Side-chain swaps in a nanobody against a STAS domain protein

The target was a STAS domain-containing protein from Micromonosporaceae, possibly a single domain of it: MTDQWVSFSKRGVAETVHLRGEIDLANAHDIGRAVVARTTLAEAVLIDLTAVSFLDSAGVRLLDLIVGDLDERGKPIRLVVGERGAARMTLQLCAFRNDLFAIDLDHAADELGG

The starting nanobody, numbered sequentially along the chain, was: EVQLVESGGGVVQPGGSLRLSCAASGFTISDNIMYWYRQAAGIERELIASIDFDGDTEYVDSVKGRFTISRDNSENTMYLQMNSLRAEDTGLYYCASNDFSRWLDSDGLKKYWGQGTLVTVSS

Backbone model:
């Protein structure tokens, strides 16, 4: 069930979380639990938002929760939003932390030491 | 009120075994990610094992193959089976969890800790 919205891969030292489709109240809790579980041993995290088609306030809260979890654990995190994605637009309108944004996975992974 | 209570620690010789328990109240362990940490003297607390809501487990390399995390959802209790114990396994063992039932609250994801149970491996 959760696999339709989230998948995982490794890129350099970073655990990469691929989100896709519409992220909203109906799925955000399950996605959040999966992400926290799968990043438990991660040295760094990339959140790939380039395939997200819709992100509402619950989705923004999910991303904030994930960022907060990694910050508390002292692990670096970047959000790969692309140049013109739906997620980028929503996060910019919400004044989300721009310092975490990246355009592509390879560049972001290199910045996290990998 | 969330409470985590560890038990089962003790003194054991190298090569021996112990089984630790973590009884949880105030939340459902099957809805959450459960962790075991340990702390040796003079060292920061380190994560050693986890079990998630699907029952998937993770272990650090130093305990892989010797320790097994499990849980009994009907008793709301997590376990750590420790085999082939070594002197470097000596320390205070804690269970911990994040409470996902309140993830939408402005306080963020809270982590809860037990008081710890002491394991001493010595000849």
């Amino acid at each position: 069930m959760t696999d339709q919205w989230v998948s995982f891969s490794k890129r350099g030292v970073a655990e990469t979380v691929h989100l896709r489709g519409e992220i909203d109240l109906a799925n955000a809790h399950d996605i959040g639990r999966a992400v926290v579980a799968r990043t438990t041993l991660a040295e760094a995290v990339l959140i790939d938002l380039t395939a997200v088609s819709f992100l509402d306030s619950a989705g923004v809260r999910l991303l904030d929760l994930i960022v907060g979890d990694l910050d508390e654990r002292g692990k670096p995190i970047r959000l790969v939003v692309g140049e013109r994605g739906a997620a980028r637009m929503t996060l910019q309108l919400c004044a989300f932390r721009n310092d975490l944004f990246a355009i592509d996975l390879d560049h972001a992974a290199d910045e996290l030491g990998g | 009120e969330v409470q985590l209570v560890e038990s089962g620690g003790g003194v054991v010789q190298p090569g021996g075994s112990l089984r630790l328990s973590c009884a949880a109240s105030g939340f459902t362990i099957s809805d959450n990610i459960m962790y075991w940490y340990r702390q040796a003297a003079g060292i920061e607390r380190e994560l050693i094992a986890s079990i998630d809501f699907d029952g998937d487990t993770e272990y650090v390399d130093s305990v892989k193959g010797r320790f097994t995390i499990s849980r009994d959802n009907s008793e709301n209790t997590m376990y750590l089976q420790m085999n082939s114990l070594r002197a470097e396994d000596t320390g205070l063992y804690y269970c911990a969890s994040n409470d996902f039932s309140r993830w939408l609250d402005s306080d963020g994801l809270k982590k809860y800790w037990g008081q710890g149970t002491l394991v001493t491996v010595s000849s």

All structures and binding effects here were computed rather than measured, so they may be mistaken.

1. D52G/N98S ranked worse than the starting design, which remained the parent. The binder's Asp52 in CDR2 had rested against target Ala37, and its Asn98 in CDR3 had grazed target Val36. Neither smaller replacement kept a lasting contact, so the trimming probably cost some packing against this helix.

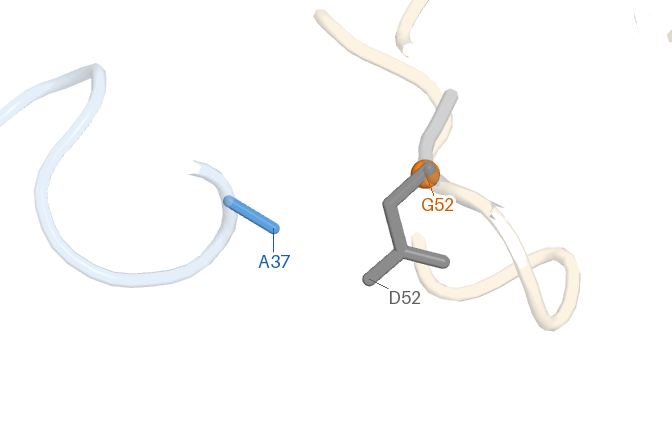
D52G near target Ala37, with the old side chain gray, the new one orange and target residues blue, as in all close-ups. The close-ups each come from a single predicted structure, whose polar contacts are dashed; the text goes by what most predictions agree on, which may be fewer bonds.

2. L104V/D105K, both in CDR3, was predicted to diminish binding and was dropped. Leu104 had only brushed target Leu25 and Arg61, whereas Val104 made a backbone hydrogen bond to Arg61. Lys105 stayed at the fringe of that arginine, as Asp105 had. Putting a positive charge beside it may have outweighed the new bond.

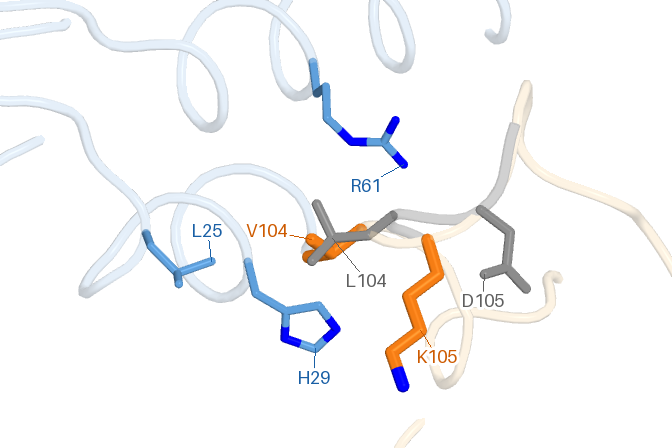
L104V/D105K with target Leu25, His29 and Arg61.

3. With I33Y/W103L, the modelled interface deteriorated sharply. Ile33 in CDR1 had covered target Val36 and Ala37, while Trp103 in CDR3 had spanned target Ala28, His29, Arg61, Leu62 and Leu65. The variant could not be placed reliably on the target. Crowding by tyrosine and loss of the broad tryptophan ring were both plausible causes.

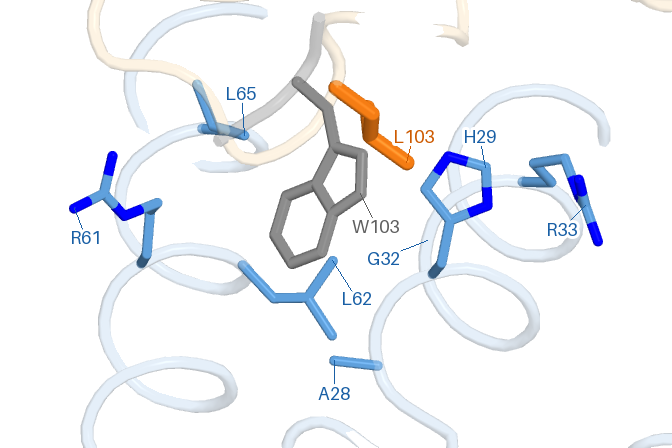
W103L among target residues including Ala28, His29, Leu62 and Leu65.

4. F100N/D105T ranked far worse than the parent. Phe100 in CDR3 had lain against target Arg33 and Val36, with a backbone hydrogen bond to His29, while the binder's Asp105 was peripheral. No dependable binding geometry emerged afterward. A small polar asparagine was probably a poor cover for that patch, though its effect was not isolated.

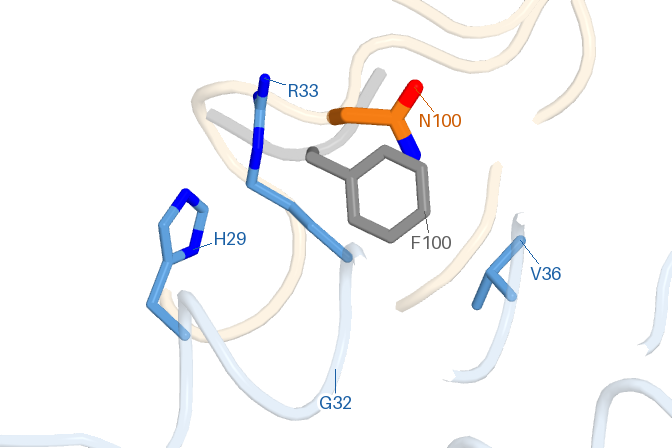
F100N facing target His29, Gly32, Arg33 and Val36.

5. D56I/E58K, in CDR2, was predicted to boost binding and became the parent. Position 56 had no persistent contact before or after, and Lys58 leaned on target Leu41 just as Glu58 had. The contacts therefore did not explain the gain, although lysine's longer hydrocarbon stem is a reasonable neighbour for leucine.

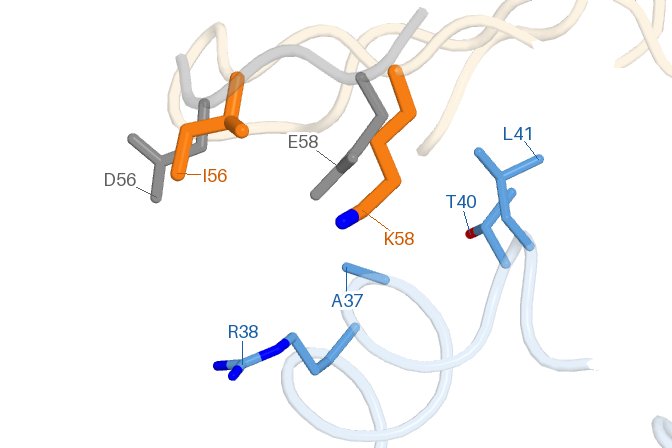
D56I/E58K with target Ala37, Arg38, Thr40 and Leu41.

6. F53W/K58R/L104E/L109D was predicted to be very harmful. In CDR2, Trp53 kept the phenylalanine's contacts with target Arg33 and Ala37. Arg58 retained target Leu41 and bonded to the Ala37 backbone, but also pressed against the like-charged Arg38. In CDR3, Glu104 remained marginal, and Asp109 lost the leucine's contact with target Val36 while staying against Leu65. Charge repulsion and a carboxylate on a greasy surface could both have contributed.

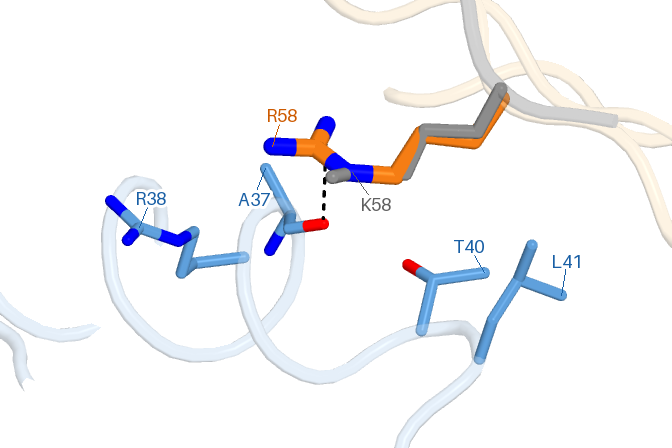
K58R beside target Ala37, Arg38, Thr40 and Leu41.

7. D31E/F100L ranked about level with the parent and was not kept. Glu31 in CDR1 turned a glancing contact with target Arg33 into a backbone hydrogen bond. The binder's Leu100 held on to target His29 and Arg33 but lost Val36. Elsewhere in CDR3, Trp103 left target Ala28 and His29, Leu104 gained target Ala28 and Leu62, and Leu109 reached target Asp69. These gains and losses may have cancelled.

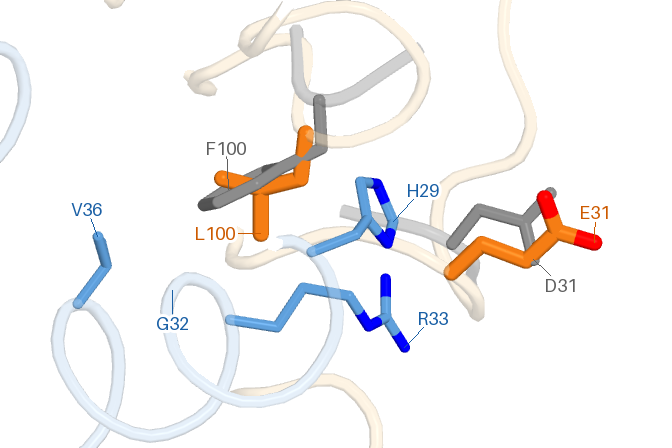
D31E/F100L with target His29, Gly32, Arg33 and Val36.

8. K58R/W103F was predicted to be harmless but no improvement, so the parent stayed. The binder's Arg58 kept target Leu41 and added a hydrogen bond to the Ala37 backbone, this time without the close approach to Arg38. Its Phe103 gave up target Ala28 but preserved His29, Gly32, Leu62 and Leu65, suggesting that a smaller aromatic ring could do most of the tryptophan's job.

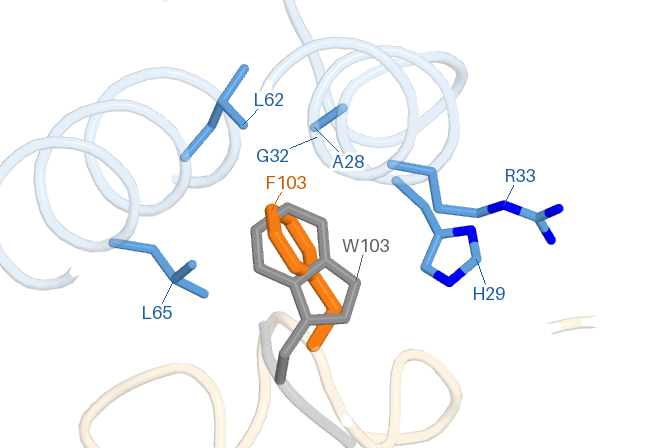
W103F with target residues including Ala28, His29, Gly32, Leu62 and Leu65.

9. F53L/K58P/F100S/L109V ranked far worse, and no trustworthy model of the complex resulted. Between them, the replaced residues had touched target His29, Arg33, Val36, Ala37, Leu41 and Leu65. Removing two rings, shortening a leucine and constraining the backbone with proline probably took away too much support at once.

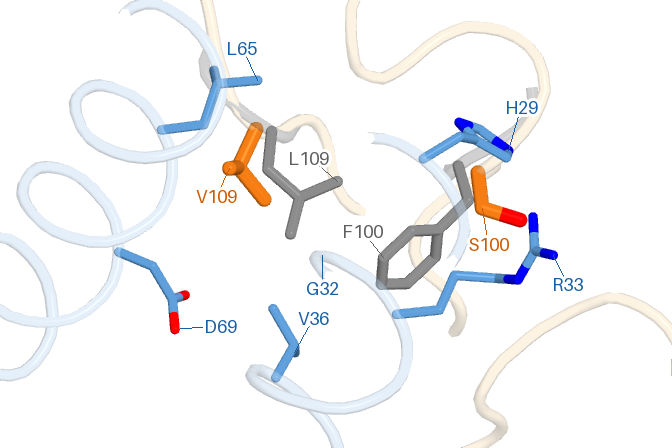
F100S/L109V with target residues including His29, Arg33, Val36 and Leu65.

10. After N32D/F100W/L104D/S106G, the modelled interface improved, and all four swaps were carried forward. Trp100 lost the phenylalanine's backbone hydrogen bond but spread over target His29, Gly32 and Leu65 as well as Arg33 and Val36. Binder positions 32, 104 and 106 made little or no contact. Meanwhile, Asp31 gained a backbone hydrogen bond to target Arg33, and Lys58 met target Arg38. Glycine leaves room on a helix surface for a broad ring, making Trp100 an attractive explanation, but it was never tested alone.

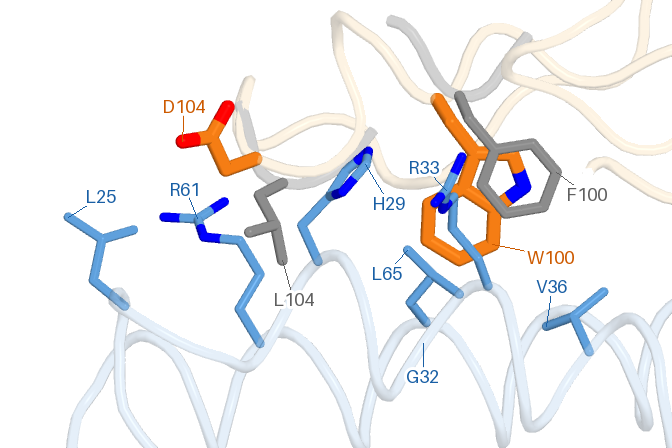
F100W/L104D with target Leu25, His29, Gly32, Arg33, Val36, Arg61 and Leu65.

11. W103S/D105F was predicted to diminish binding greatly. Trp103 had covered target Ala28, His29 and Leu65, whereas serine only skimmed His29. The binder's Phe105, formerly a peripheral aspartate, took over those partners and engaged target Arg61 too. An aromatic ring supplied from further along CDR3 apparently could not substitute, even with much the same partners.

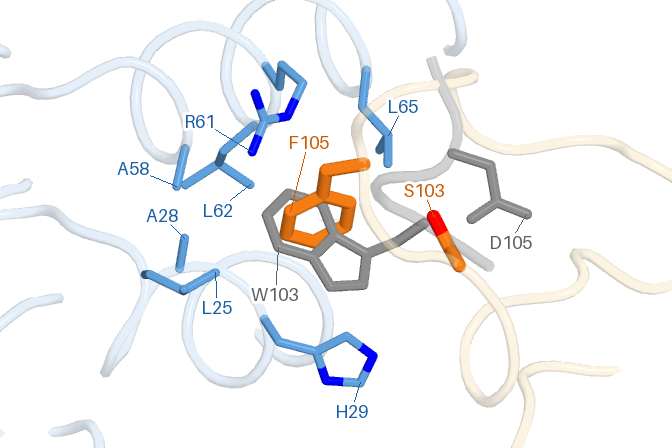
W103S/D105F with target residues including Ala28, His29, Arg61 and Leu65.

12. D105T/L109H ranked far below the parent. Thr105 gained a backbone hydrogen bond to target Arg61, His109 touched target Leu65 as leucine had, and the binder's Lys111 formed a salt bridge with target Asp69. However, Trp103 came off target Leu65, and Asp31 lost its bond to target Arg33. The added polar links seemingly did not repay the disturbed packing.

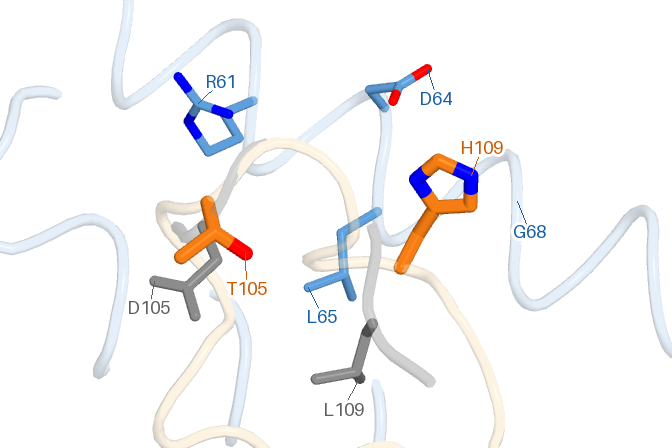
D105T/L109H near target Arg61, Asp64, Leu65 and Gly68.

13. D32N/F53W/W100F/G106S was predicted to be harmful. Phe100 recovered its backbone hydrogen bond to target His29 but no longer reached Gly32 or Leu65. In CDR2, Trp53 kept only target Arg33, and both it and Asp52 lost target Ala37. Thinner coverage of the helix was a likely cause, with the blame impossible to divide among the swaps.

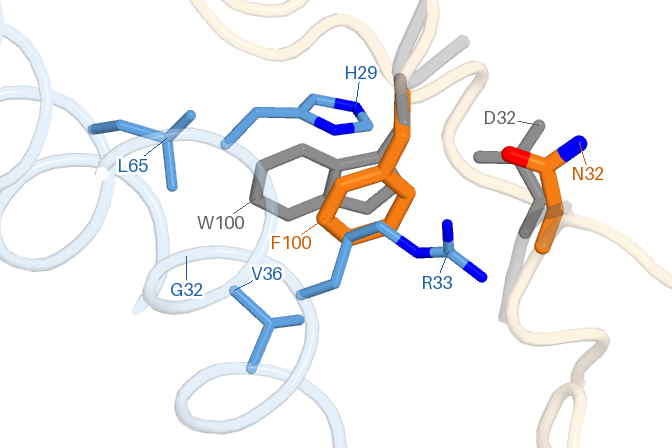
D32N/W100F with target His29, Gly32, Arg33, Val36 and Leu65.

14. Y35R/D52F/F53L/L109I made the modelled interface deteriorate severely. In the parent, Tyr35 in CDR1 had met target Thr40, Asp52 and Phe53 had shared target Ala37, and Leu109 had touched target Leu65. The variant's position on the target was too uncertain to interpret. A new charge and redistributed bulk may have spoiled a close fit.

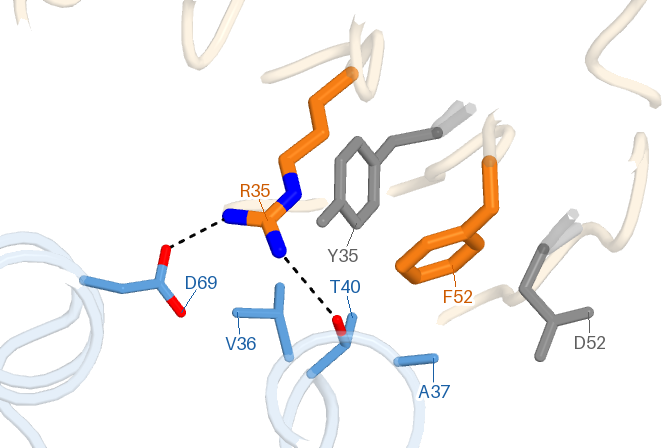
Y35R/D52F with target Val36, Ala37, Thr40 and Asp69.

15. Y59L/W100L ranked worse. Position 59 in CDR2 only grazed target Leu41 with either side chain. The binder's Leu100 made a backbone hydrogen bond to target His29, but its packing shrank to Arg33 alone, although Leu109 picked up target Val36. Leucine had been tolerated in place of phenylalanine in round 7, but it appeared unable to replace tryptophan's wider reach.

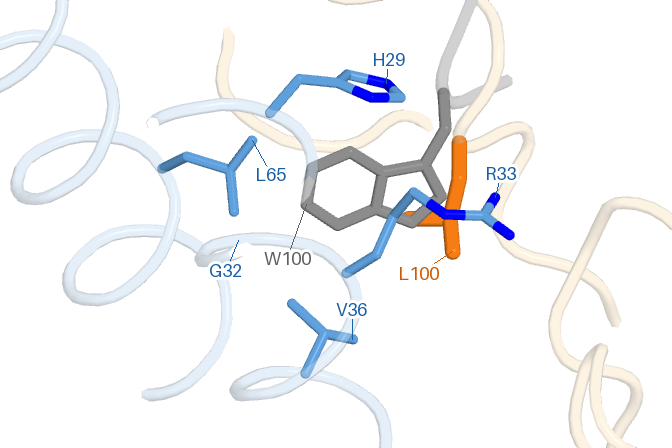
W100L against target His29, Gly32, Arg33, Val36 and Leu65.

16. F53L/Y59V was predicted to be strongly harmful. The binder's Leu53 kept target Arg33 but lost Ala37, while its Val59 stayed at the edge of target Leu41. This suggested that the flat Phe53 ring mattered for bridging neighbouring helical turns, although valine might also have unsettled the nanobody itself.

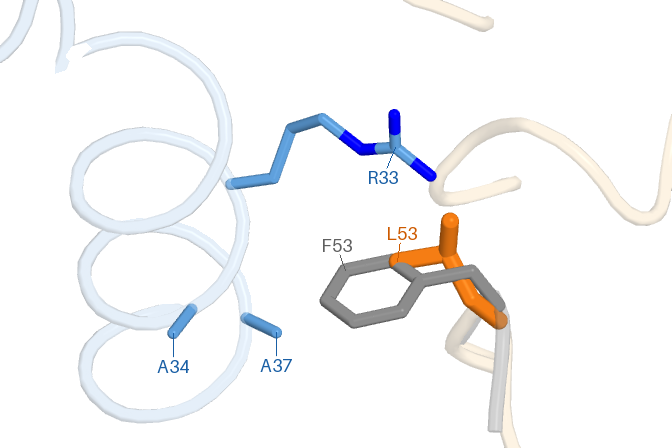
F53L beside target Arg33, Ala34 and Ala37.

17. N98D/D104L was predicted to be helpful and was kept. Asp98 lightly touched target Val36, where asparagine had made no stable contact. Asp104 had only brushed the target, but the restored Leu104 nestled against target Ala58 and Arg61 and made a backbone hydrogen bond to the latter. The binder's Lys58 traded packing against target Arg38 for bonds to the Ala37 and Arg38 backbones, and framework Val60 reached target Leu41. Leucine plausibly suited the alanine and the arginine's nonpolar stem, but the two swaps were not separated.

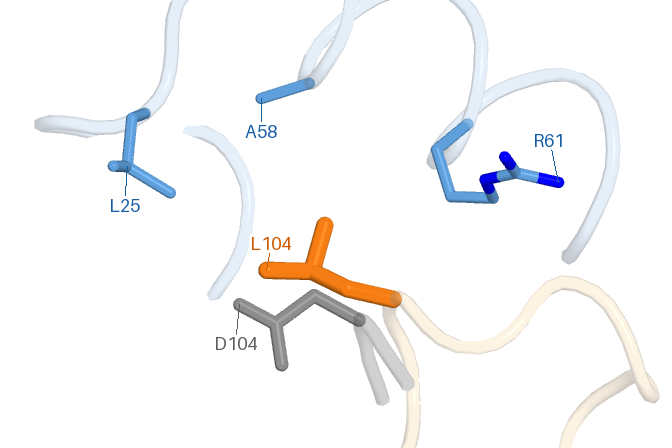
D104L near target Leu25, Ala58 and Arg61.

The round 17 design was the best overall and ranked far better than the start, with a confidently predicted interface. It carried N32D/D56I/E58K/N98D/F100W/S106G: EVQLVESGGGVVQPGGSLRLSCAASGFTISDDIMYWYRQAAGIERELIASIDFDGITKYVDSVKGRFTISRDNSENTMYLQMNSLRAEDTGLYYCASDDWSRWLDGDGLKKYWGQGTLVTVSS

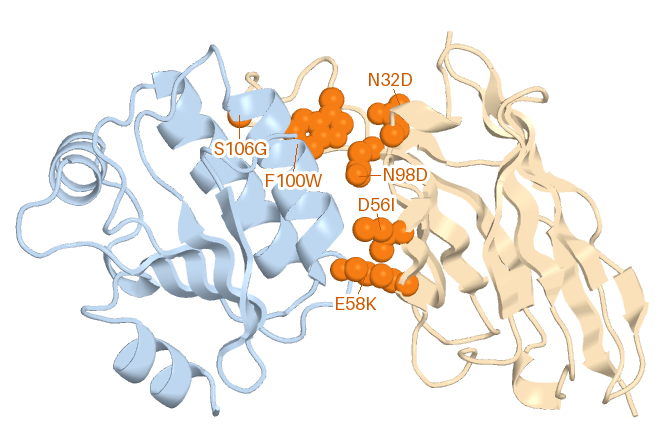
The final complex, with the target pale blue, the binder pale orange and side chains that differ from the start as orange spheres.

Against this target, the predictions favored broad nonpolar coverage of its helices. In CDR3, that meant tryptophan at 100 over target His29, Gly32, Arg33, Val36 and Leu65, and an aromatic ring at 103, tryptophan or phenylalanine, reaching from target His29 to Leu62 and Leu65. Leucine at 109 covered target Val36 and Leu65. Leucine at 104 fitted against target Ala58 and Arg61, though that position seemed more forgiving.

Outside CDR3, the favored binder kept Phe53 across target Arg33 and Ala37, supported by its own Ile33, Tyr35 and Asp52. At 58, a long basic side chain could both bond to the target backbone and lie against target Leu41, alongside framework Leu47 and Val60.

The predictions argued against small polar residues at binder positions 100 and 103, and against replacing Phe53, Leu109 or even the lightly engaged Asp105. Every round that made such a swap ranked worse, though always with other swaps present. Extra hydrogen bonds or a salt bridge were no guarantee of a predicted gain, especially when aromatic packing was lost along the way.